Substitutions in a nanobody designed against an archaeal HicB-like antitoxin

The target was an archaeal protein containing a HicB-like antitoxin domain, and the sequence used may represent only one domain of it. The binder was a 124-residue nanobody (VHH).

Target sequence: MELQLTAVLRKEDVGGYSSVCPELEVASQGETVDEAIENLKEATELYLEGAKELGVLNEKLSEAGIEIKEGCVRKSPVLTTPIHAVMPA

Starting nanobody sequence: QVQLQQSGGGLVQAGGSLRLSCAASGRTGVYNGMGWFRQAPGKEREFVGGIRYSSGSTTYADSVRGRFTISRDDAKATVYLQMNSLKPEDTAVYYCATTPTLSWEDPGLLGSIWGQGTQVTVSS

Predicted starting complex, target first:
Amino acid sequence: MELQLTAVLRKEDVGGYSSVCPELEVASQGETVDEAIENLKEATELYLEGAKELGVLNEKLSEAGIEIKEGCVRKSPVLTTPIHAVMPA
Amino acid sequence: QVQLQQSGGGLVQAGGSLRLSCAASGRTGVYNGMGWFRQAPGKEREFVGGIRYSSGSTTYADSVRGRFTISRDDAKATVYLQMNSLKPEDTAVYYCATTPTLSWEDPGLLGSIWGQGTQVTVSS
């Protein structure tokens, strides 16, 4: 069973990238975009494995707004859209 | 897999200083930070401070701000906790941990890898 989640990346001033999965609040990093994504996948899988071993997996998925029905995973509840904001004077 | 090996610690008089080390081996880049935690006898484990690898930013608990400093030696894959102006209430077992979570405040820090712990005792 495959879970579809969101990766948000930020290029850091000192080089490299940070990566975050907002649904689960998992964070990773990498030297390149591809590495930051792959590391985030691994960090997310380790988080989910830990939650399963501690018996809190369903709780954490529910808190993230992720539903599983009859072995099927629903899409992530995270939506992204640009906004326009006025800079202060 | 990641392993964390702690060193440093011991007994020191109030006002003294100690430096703790946390050396990482294995796939250390998967997580984006290292945190320091401590647990005094009969108390809950509490956050002391942390560093984010990608940004280099540090965060400290109010009780240690200005006295403790976290630094990193990338060549040795080691994070340090410099503890100055130590007080008896700093007495605790200190742990380093690397964690996948964005926040240091997640109880248990799911998916975290912990060091073995080191005792710090500050005498009056």
């Amino acid at each position: 069973m495959e879970l579809q989640l969101t990766a948000v990346l930020r290029k850091e001033d000192v080089g490299g990238y940070s990566s975050v999965c907002p649904e689960l609040e998992v964070a990773s990093q990498g030297e390149t975009v591809d590495e930051a994504i792959e590391n985030l996948k691994e960090a997310t899988e380790l988080y989910l494995e830990g939650a399963k071993e501690l018996g809190v997996l369903n709780e954490k998925l529910s808190e993230a707004g992720i539903e599983i029905k009859e072995g099927c995973v629903r899409k992530s509840p995270v939506l992204t859209t640009p906004i326009h904001a006025v800079m202060p004077a | 897999q990641v392993q964390l090996q702690q060193s440093g610690g011991g007994l020191v008089q109030a006002g003294g200083s100690l430096r703790l080390s946390c050396a990482a081996s294995g796939r250390t880049g998967v997580y984006n930070g290292m945190g320091w935690f401590r647990q005094a006898p009969g108390k809950e484990r509490e956050f002391v401070g942390g560093i984010r690898y990608s940004s280099g930013s540090t965060t400290y608990a109010d009780s240690v701000r200005g006295r403790f400093t976290i630094s990193r030696d990338d060549a040795k894959a080691t994070v340090y906790l410099q503890m100055n102006s130590l007080k008896p209430e700093d007495t605790a077992v200190y742990y380093c941990a690397t964690t996948p979570t964005l926040s240091w405040e997640d109880p248990g820090l799911l998916g975290s890898i912990w060091g073995q712990g080191t005792q710090v005792t500050v005498s009056s």

The site combined two surfaces of the target: a stretch of β-strands, including Glu12, Ser18, Val20 and Glu25 to Gln29, and a helical region running from Asn39 to Lys60. All three binding loops of the nanobody (CDR1, CDR2 and CDR3) reached this site. Residues are numbered sequentially along each chain, without an antibody numbering scheme.

All structures and binding changes described here were computed, and none was observed experimentally. Each round applied one or two substitutions to the best design up to that point, called the template, and was compared with it.

Round 1. The Arg27His/Ser54Ala variant was built from the starting design and was predicted to be the stronger binder. In CDR1, Arg27 had formed a salt bridge with target Glu42, whereas histidine made no lasting contact. In CDR2, Ala54 kept the contacts of serine with target Glu12 and Ser18 and added Gln29. Removing the hydroxyl may have allowed a closer fit against the strands, although the effects of the two changes could not be separated. Both were carried forward in the new template.

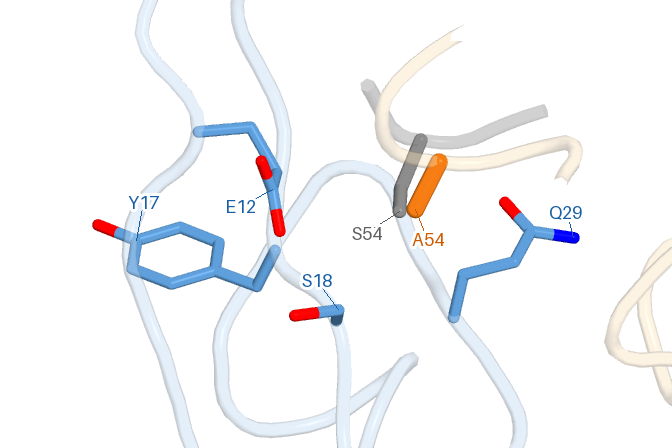
Ser54Ala beside target Glu12, Tyr17, Ser18 and Gln29, with the old side chain in gray, the new one in orange and target residues in blue. Dashes in these pictures mark polar contacts in a single prediction; the text counts only contacts that most of the models share.

Round 2. What Tyr31Asn with Leu110Ile did was sharply reduce predicted binding. Tyr31 in CDR1 had rested against target Leu46, but the smaller, polar asparagine only grazed Ser28 and Gln29. In CDR3, Ile110 retained target Tyr47, Ala51 and Lys60 while exchanging Leu54 for Gly50. The backbone hydrogen bond from binder Gly29 to target Ser28 also disappeared. Poorer hydrophobic coverage of the helical surface was a plausible cause, and the template was retained.

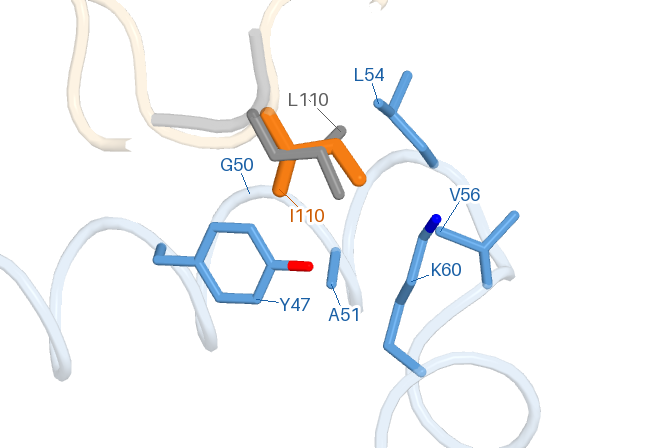
Leu110Ile among target Tyr47, Gly50, Ala51, Leu54, Val56 and Lys60.

Round 3. The predicted binding of the Ala54Met/Thr101Trp variant fell far short of the template's. Ala54 had lain against target Glu12, Ser18 and Gln29, and Thr101 in CDR3 against target Tyr47. The variant could not be placed reliably on the target, so its contacts were unknown. Both replacements added considerable bulk where small residues already touched the target, and either may have crowded the interface. Neither was kept.

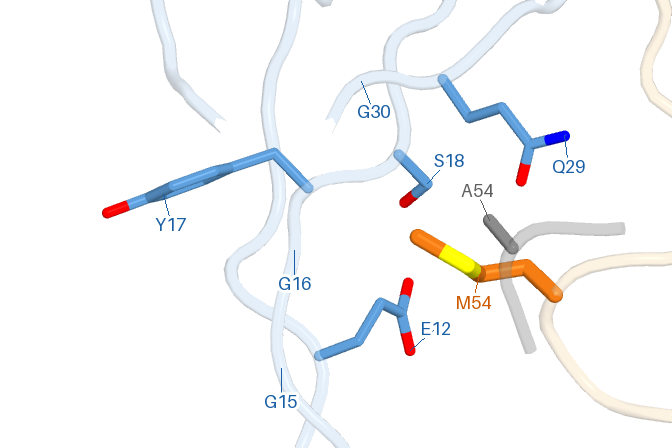
Ala54Met near target Glu12, Tyr17, Ser18 and Gln29.

Round 4. The computed affinity of the Asn32Gly/Gly111Pro variant, set against the template, came out far behind. Asn32 in CDR1 had contacted target Ala27, while Gly111 in CDR3 had only skimmed target Leu46, Tyr47 and Gly50. Again, no dependable binding arrangement emerged. Glycine removes a side chain and loosens the backbone, whereas proline restricts it, so either change could have disturbed the shape of a loop. The pair was discarded.

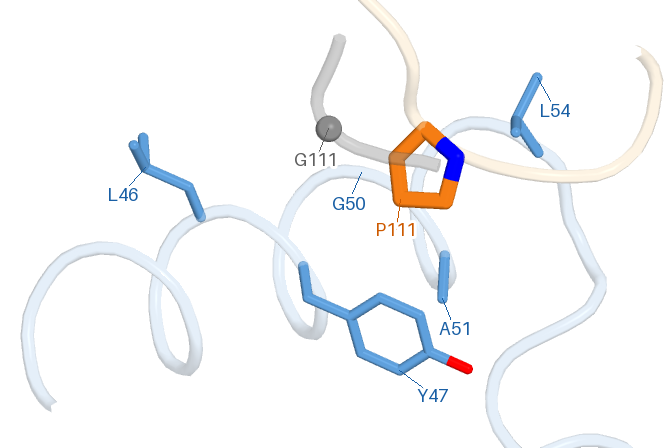
Gly111Pro near target Leu46, Tyr47, Gly50, Ala51 and Leu54.

Round 5. With Thr99Ile alone, predicted affinity was lowered relative to the template. Neither threonine nor isoleucine at this CDR3 position made sustained contact with the target, which suggested an indirect effect. Binder Tyr31 lost target Leu46 and binder Pro100 lost target Ala43. Meanwhile, binder His27 gained a hydrogen bond to target Asn39, and binder Thr101 reached target Glu25. The lost hydrophobic contacts may have outweighed these gains, and the template was unchanged.

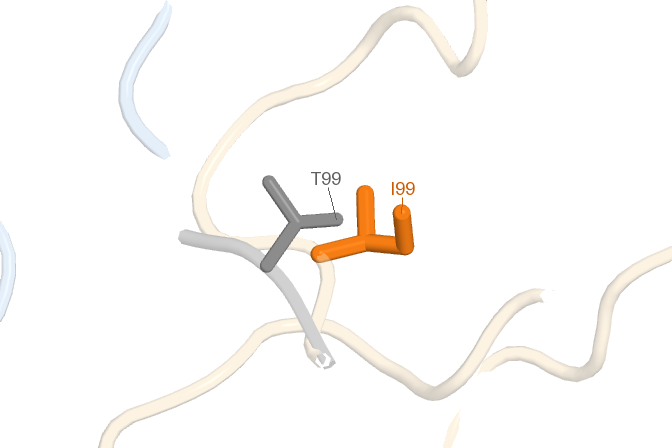
Thr99Ile, with no target residue near enough to be drawn.

Round 6. The Thr101Asn and Gly111Leu substitutions together greatly reduced predicted affinity. Asn101 only brushed target Glu25 and Tyr47, where threonine had fitted against Tyr47. Leu111 made fuller contact with target Tyr47 and Gly50 than glycine had, and binder His27 gained a hydrogen bond to target Glu42. However, binder Tyr31 lost target Leu46, and binder Ala54 lost target Glu12 and Gln29. The changes in CDR3 may therefore have shifted the nanobody at the expense of the other loops. Neither was retained.

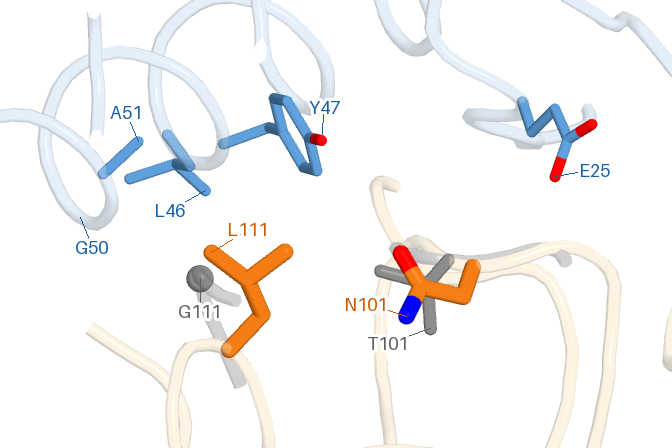
Thr101Asn and Gly111Leu with target Glu25, Leu46, Tyr47, Gly50 and Ala51.

Round 7. The Pro100Val variant, built from the template, was the stronger binder in the prediction. Valine preserved this CDR3 position's backbone-to-backbone hydrogen bond with target Ala27 and its contact with Ala43, and it also reached Tyr47. Binder Asn32 gained a hydrogen bond to the backbone of target Ala27, although binder Ala54 lost target Gln29. A branched, nonpolar side chain appeared to suit this spot between strand and helix, and valine is also better suited than proline to an extended backbone. This variant became the template.

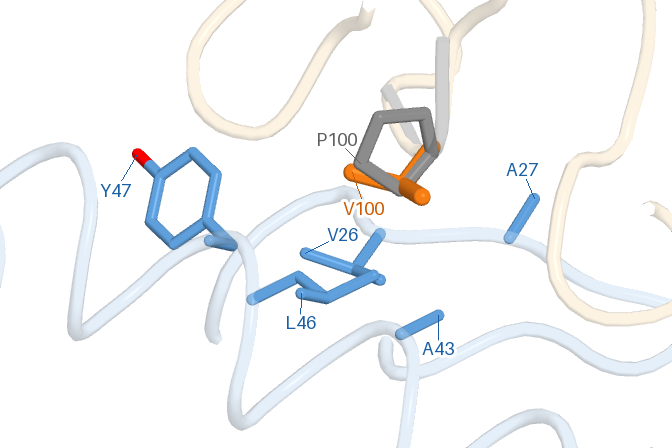
Pro100Val among target Val26, Ala27, Ala43, Leu46 and Tyr47.

Round 8. What Ser55Lys did was leave predicted binding essentially as it was. Ser55 in CDR2 had made only marginal contact with target Glu12. Lysine placed its positive charge near the similarly charged target Arg10 and formed no salt bridge with Glu12. The position seemed peripheral enough to tolerate this, and the substitution was not adopted.

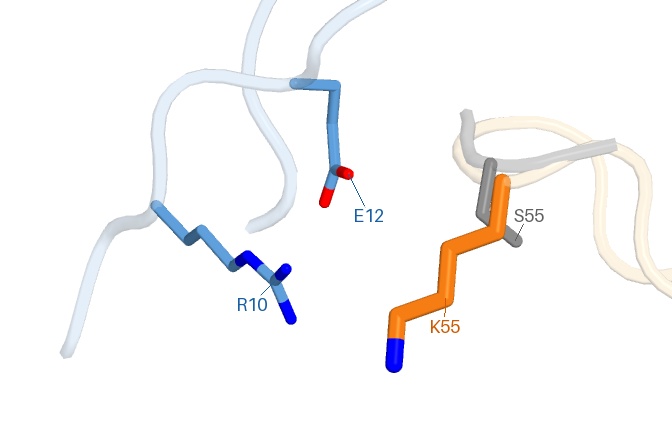
Ser55Lys near target Arg10 and Glu12.

Round 9. The modelled binding of the His27Arg/Thr99Ile variant paralleled that of the template. Histidine had only grazed target Asn39, whereas the restored arginine hydrogen-bonded to it and recovered the salt bridge with Glu42. Ile99 again stayed clear of the target. Binder Ala54 regained target Gln29, but binder Asn32 lost its hydrogen bond to target Ala27. The salt bridge may have been worth little, as exposed ion pairs often are, or its benefit may have been offset by Ile99. The template was retained.

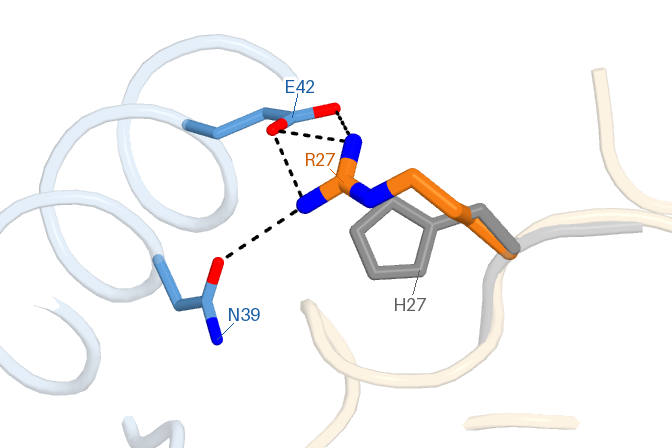
His27Arg with target Asn39 and Glu42.

Round 10. Set against the template, the predicted affinity of the Gly29Arg/Tyr31Ile variant came out far behind. In CDR1, Arg29 formed a salt bridge with target Glu35, and its backbone hydrogen-bonded to Gln29, whereas that of glycine had bonded to Asn39. Ile31 lost both the contact of tyrosine with target Leu46 and its backbone hydrogen bond to Gln29. Binder Asn32 also lost its hydrogen bond to target Ala27, and binder Leu110 lost target Leu54. As in round 2, removal of the aromatic ring accompanied a large loss, but it was not the only change. Both substitutions were dropped.

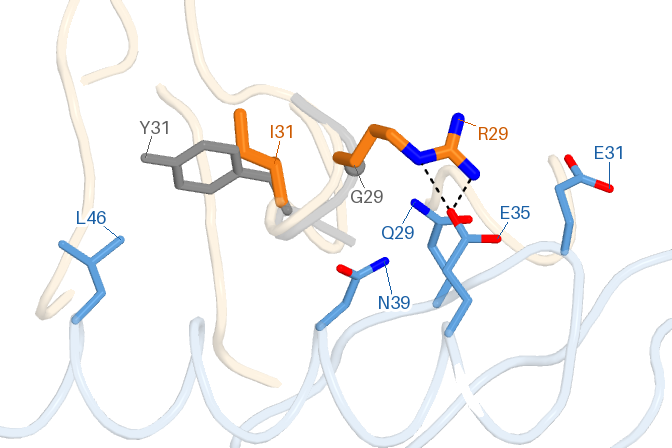
Gly29Arg and Tyr31Ile with target Gln29, Glu31, Glu35, Asn39 and Leu46.

Round 11. With Gly29Tyr and Leu102Lys, computed affinity was greatly lowered relative to the template. Tyr29 kept the backbone hydrogen bond to target Asn39 and added another to Gln29. In CDR3, Lys102 preserved backbone pairing and side-chain contact with target Glu25, but lost Val20 and Ala27, which leucine had covered. A charged side chain was probably a poor match for this nonpolar patch, even beside a glutamate, though a cost from Tyr29 could not be excluded. The template stood.

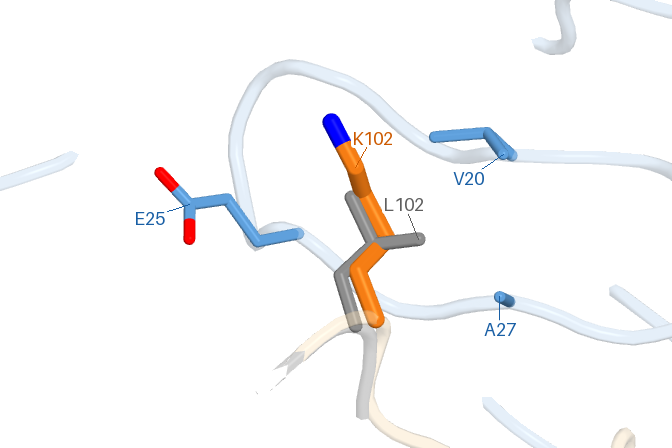
Leu102Lys beside target Val20, Glu25 and Ala27.

Round 12. The Tyr53Asp and Leu110Arg substitutions sharply reduced the expected affinity. Tyr53 in CDR2 had leaned against target Gln29, which aspartate scarcely reached. Arg110 kept target Tyr47 but gave up the close fit of leucine against Ala51, Leu54 and Lys60, and it brought a positive charge near that lysine. Lost hydrophobic contact and charge repulsion offered a likely explanation, alongside the loss of the ring at binder position 53. Neither change was kept.

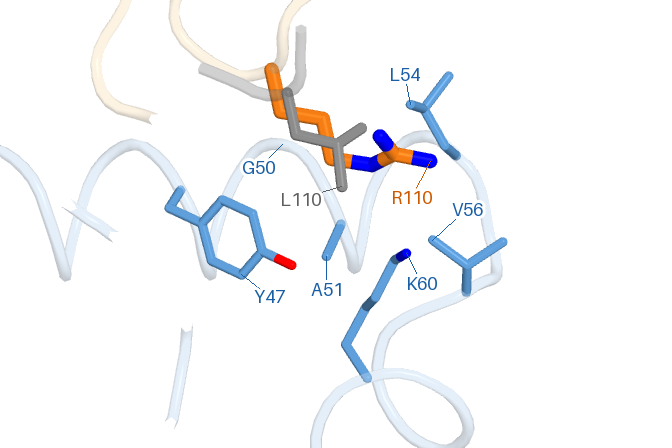
Leu110Arg among target Tyr47, Gly50, Ala51, Leu54, Val56 and Lys60.

Round 13. The Tyr31Leu/Asn32Leu variant was built from the template and was predicted to be much the weaker binder. Tyr31 had contacted target Leu46 and made a backbone hydrogen bond to Gln29, while Asn32 had lain against target Ala27 and hydrogen-bonded to its backbone. No trustworthy complex was obtained for the variant. Leucine offers neither an aromatic ring nor a hydrogen-bonding side chain, so hydrophobicity alone may have been insufficient in this part of CDR1. The variant was set aside.

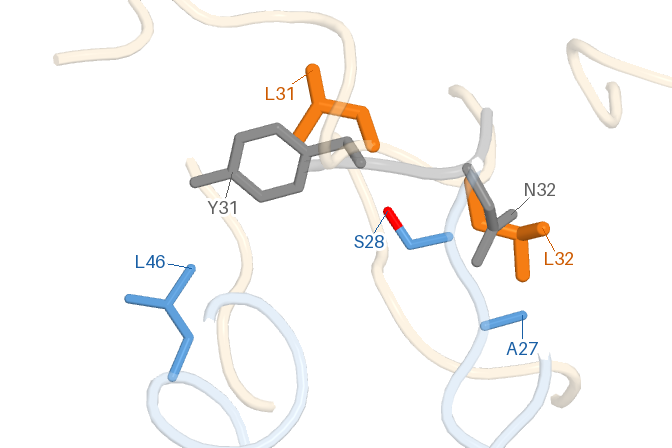
Tyr31Leu and Asn32Leu near target Ala27, Ser28 and Leu46.

Round 14. What Tyr53Trp with Leu102Phe did was greatly reduce modelled binding. Trp53 still contacted target Gln29. Phe102 retained target Val20 and Glu25, including the backbone pairing, and lost only Ala27. These small contact differences did not explain so large a decline, although either larger ring may have been difficult to accommodate. The template was unchanged.

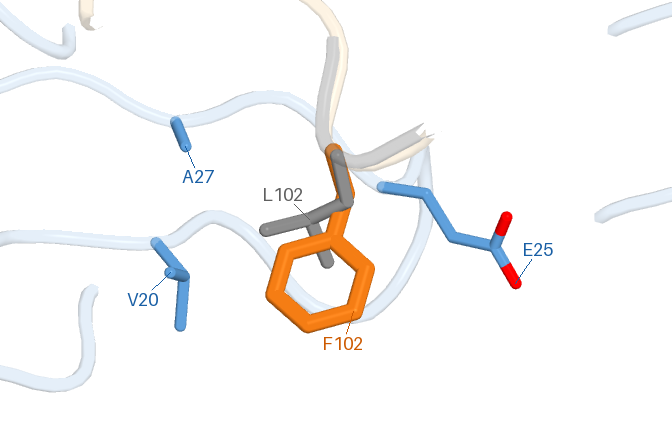
Leu102Phe beside target Val20, Glu25 and Ala27.

Round 15. The predicted binding of the Gly29Pro variant roughly matched that of the template. Proline gave up the backbone hydrogen bond of glycine to target Asn39 and made only glancing contact with Ser28, Gln29 and Asn39. That bond therefore seemed dispensable, and glycine was not strictly required at this position. Proline was not carried forward.

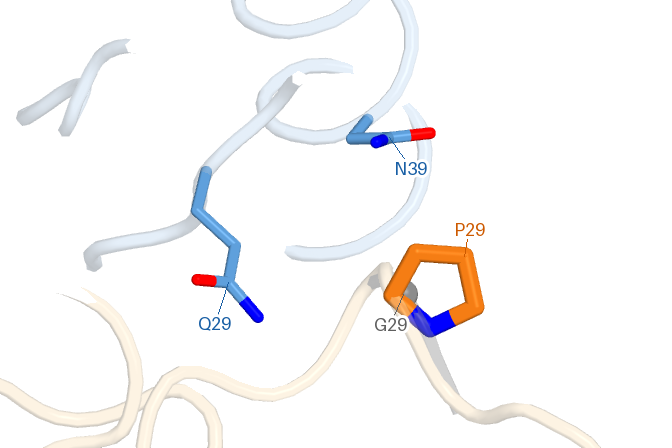
Gly29Pro near target Gln29 and Asn39.

Round 16. The computed affinity of the Tyr31Trp/Ser55Gly variant came out about even with the template. Trp31 lost the backbone hydrogen bond to target Gln29 but maintained contact with Leu46, which Asn31 and Ile31 had failed to do. Gly55 remained at the fringe, lightly touching target Glu12 and Val14. The result was consistent with a preference for a large aromatic residue at binder position 31 and little preference at 55. The template was retained.

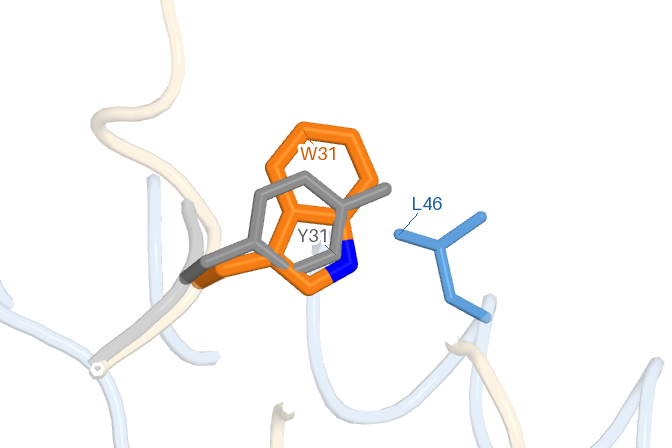
Tyr31Trp beside target Leu46.

Round 17. With Gly56Arg and Thr99Ile, predicted affinity was raised relative to the template. Gly56 in CDR2 had made no persistent contact, whereas arginine reached target Val14, presumably through the nonpolar part of its long side chain. Ile99 still did not engage the target. Binder Ala54 regained target Gln29, binder Leu102 lost target Ala27, and binder Asp106 came near the similarly charged target Glu25. The new Val14 contact was a plausible source of the gain, but Gly56Arg was not tested alone, and Ile99 may have behaved differently here than in round 5. Both substitutions entered the template.

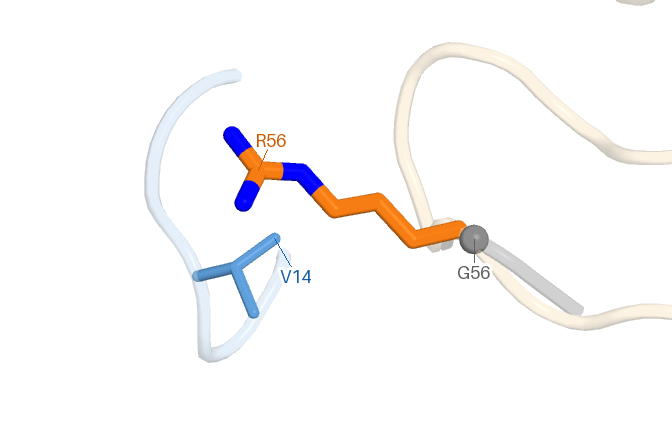
Gly56Arg beside target Val14.

Round 18. The Val30Tyr and Arg56Tyr substitutions greatly reduced predicted affinity. In CDR1, Tyr30 kept the backbone hydrogen bond to target Ser28 and the contact with Glu42, but exchanged Ala43 for Asn39 and Leu46. Tyr56 touched target Val14, as arginine had. The ring at binder position 30 may have been too large to settle where valine had, although losing the charge of Arg56 may also have mattered. Neither substitution was kept.

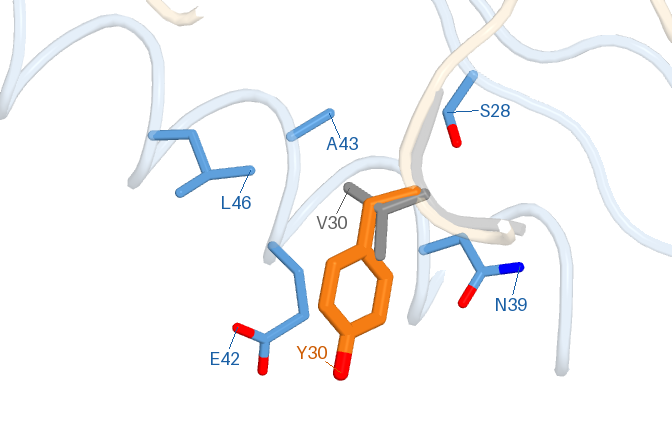
Val30Tyr among target Ser28, Asn39, Glu42, Ala43 and Leu46.

The best design overall was that of round 17, carrying Arg27His, Ser54Ala, Gly56Arg, Thr99Ile and Pro100Val. It was predicted to bind far better than the starting nanobody, and its interface was modelled with confidence.

Final nanobody sequence: QVQLQQSGGGLVQAGGSLRLSCAASGHTGVYNGMGWFRQAPGKEREFVGGIRYASRSTTYADSVRGRFTISRDDAKATVYLQMNSLKPEDTAVYYCATIVTLSWEDPGLLGSIWGQGTQVTVSS

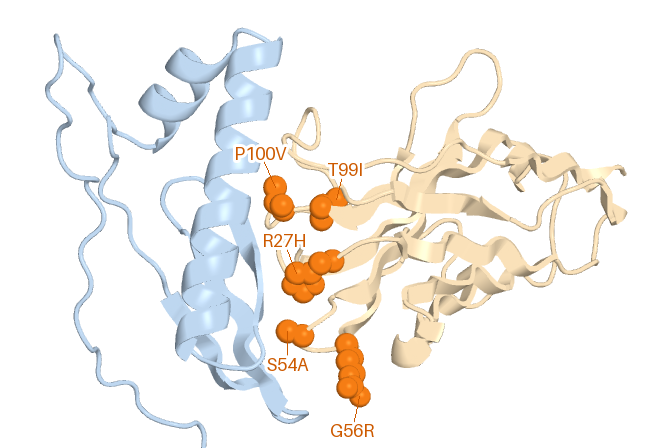
The final complex, with the target in pale blue, the binder in pale orange and the side chains that differ from the start as orange spheres.

Overall, the predictions favored a binder that hydrogen-bonded along the target's strand from Glu25 to Gln29 while covering the nearby nonpolar surfaces. In CDR3, the backbones of Val100 and Leu102 paired with target Ala27 and Glu25, and valine at position 100 was the only improvement traced to a single substitution. The favored designs kept leucine at 102 over target Val20, a small threonine at 101 against target Tyr47, and leucine at 110 against target Tyr47, Ala51, Leu54 and Lys60. In CDR1, they had a compact valine at 30 against target Glu42 and Ala43, an aromatic residue at 31 against target Leu46, and asparagine at 32 bonding to the backbone of target Ala27. In CDR2, they had tyrosine at 53 and a small residue at 54 beside target Gln29, with a long arginine at 56 reaching target Val14. Binder position 55 was tolerant, position 29 accepted proline, and the salt bridge from position 27 was unnecessary.

The predictions disfavored variants with charge at binder position 102 or 110, added bulk at 30, 54, 101, 102 or 111, a nonaromatic residue at 31, or a replacement for Asn32 or Tyr53. Because these changes were all made in pairs, each individual preference remained an inference.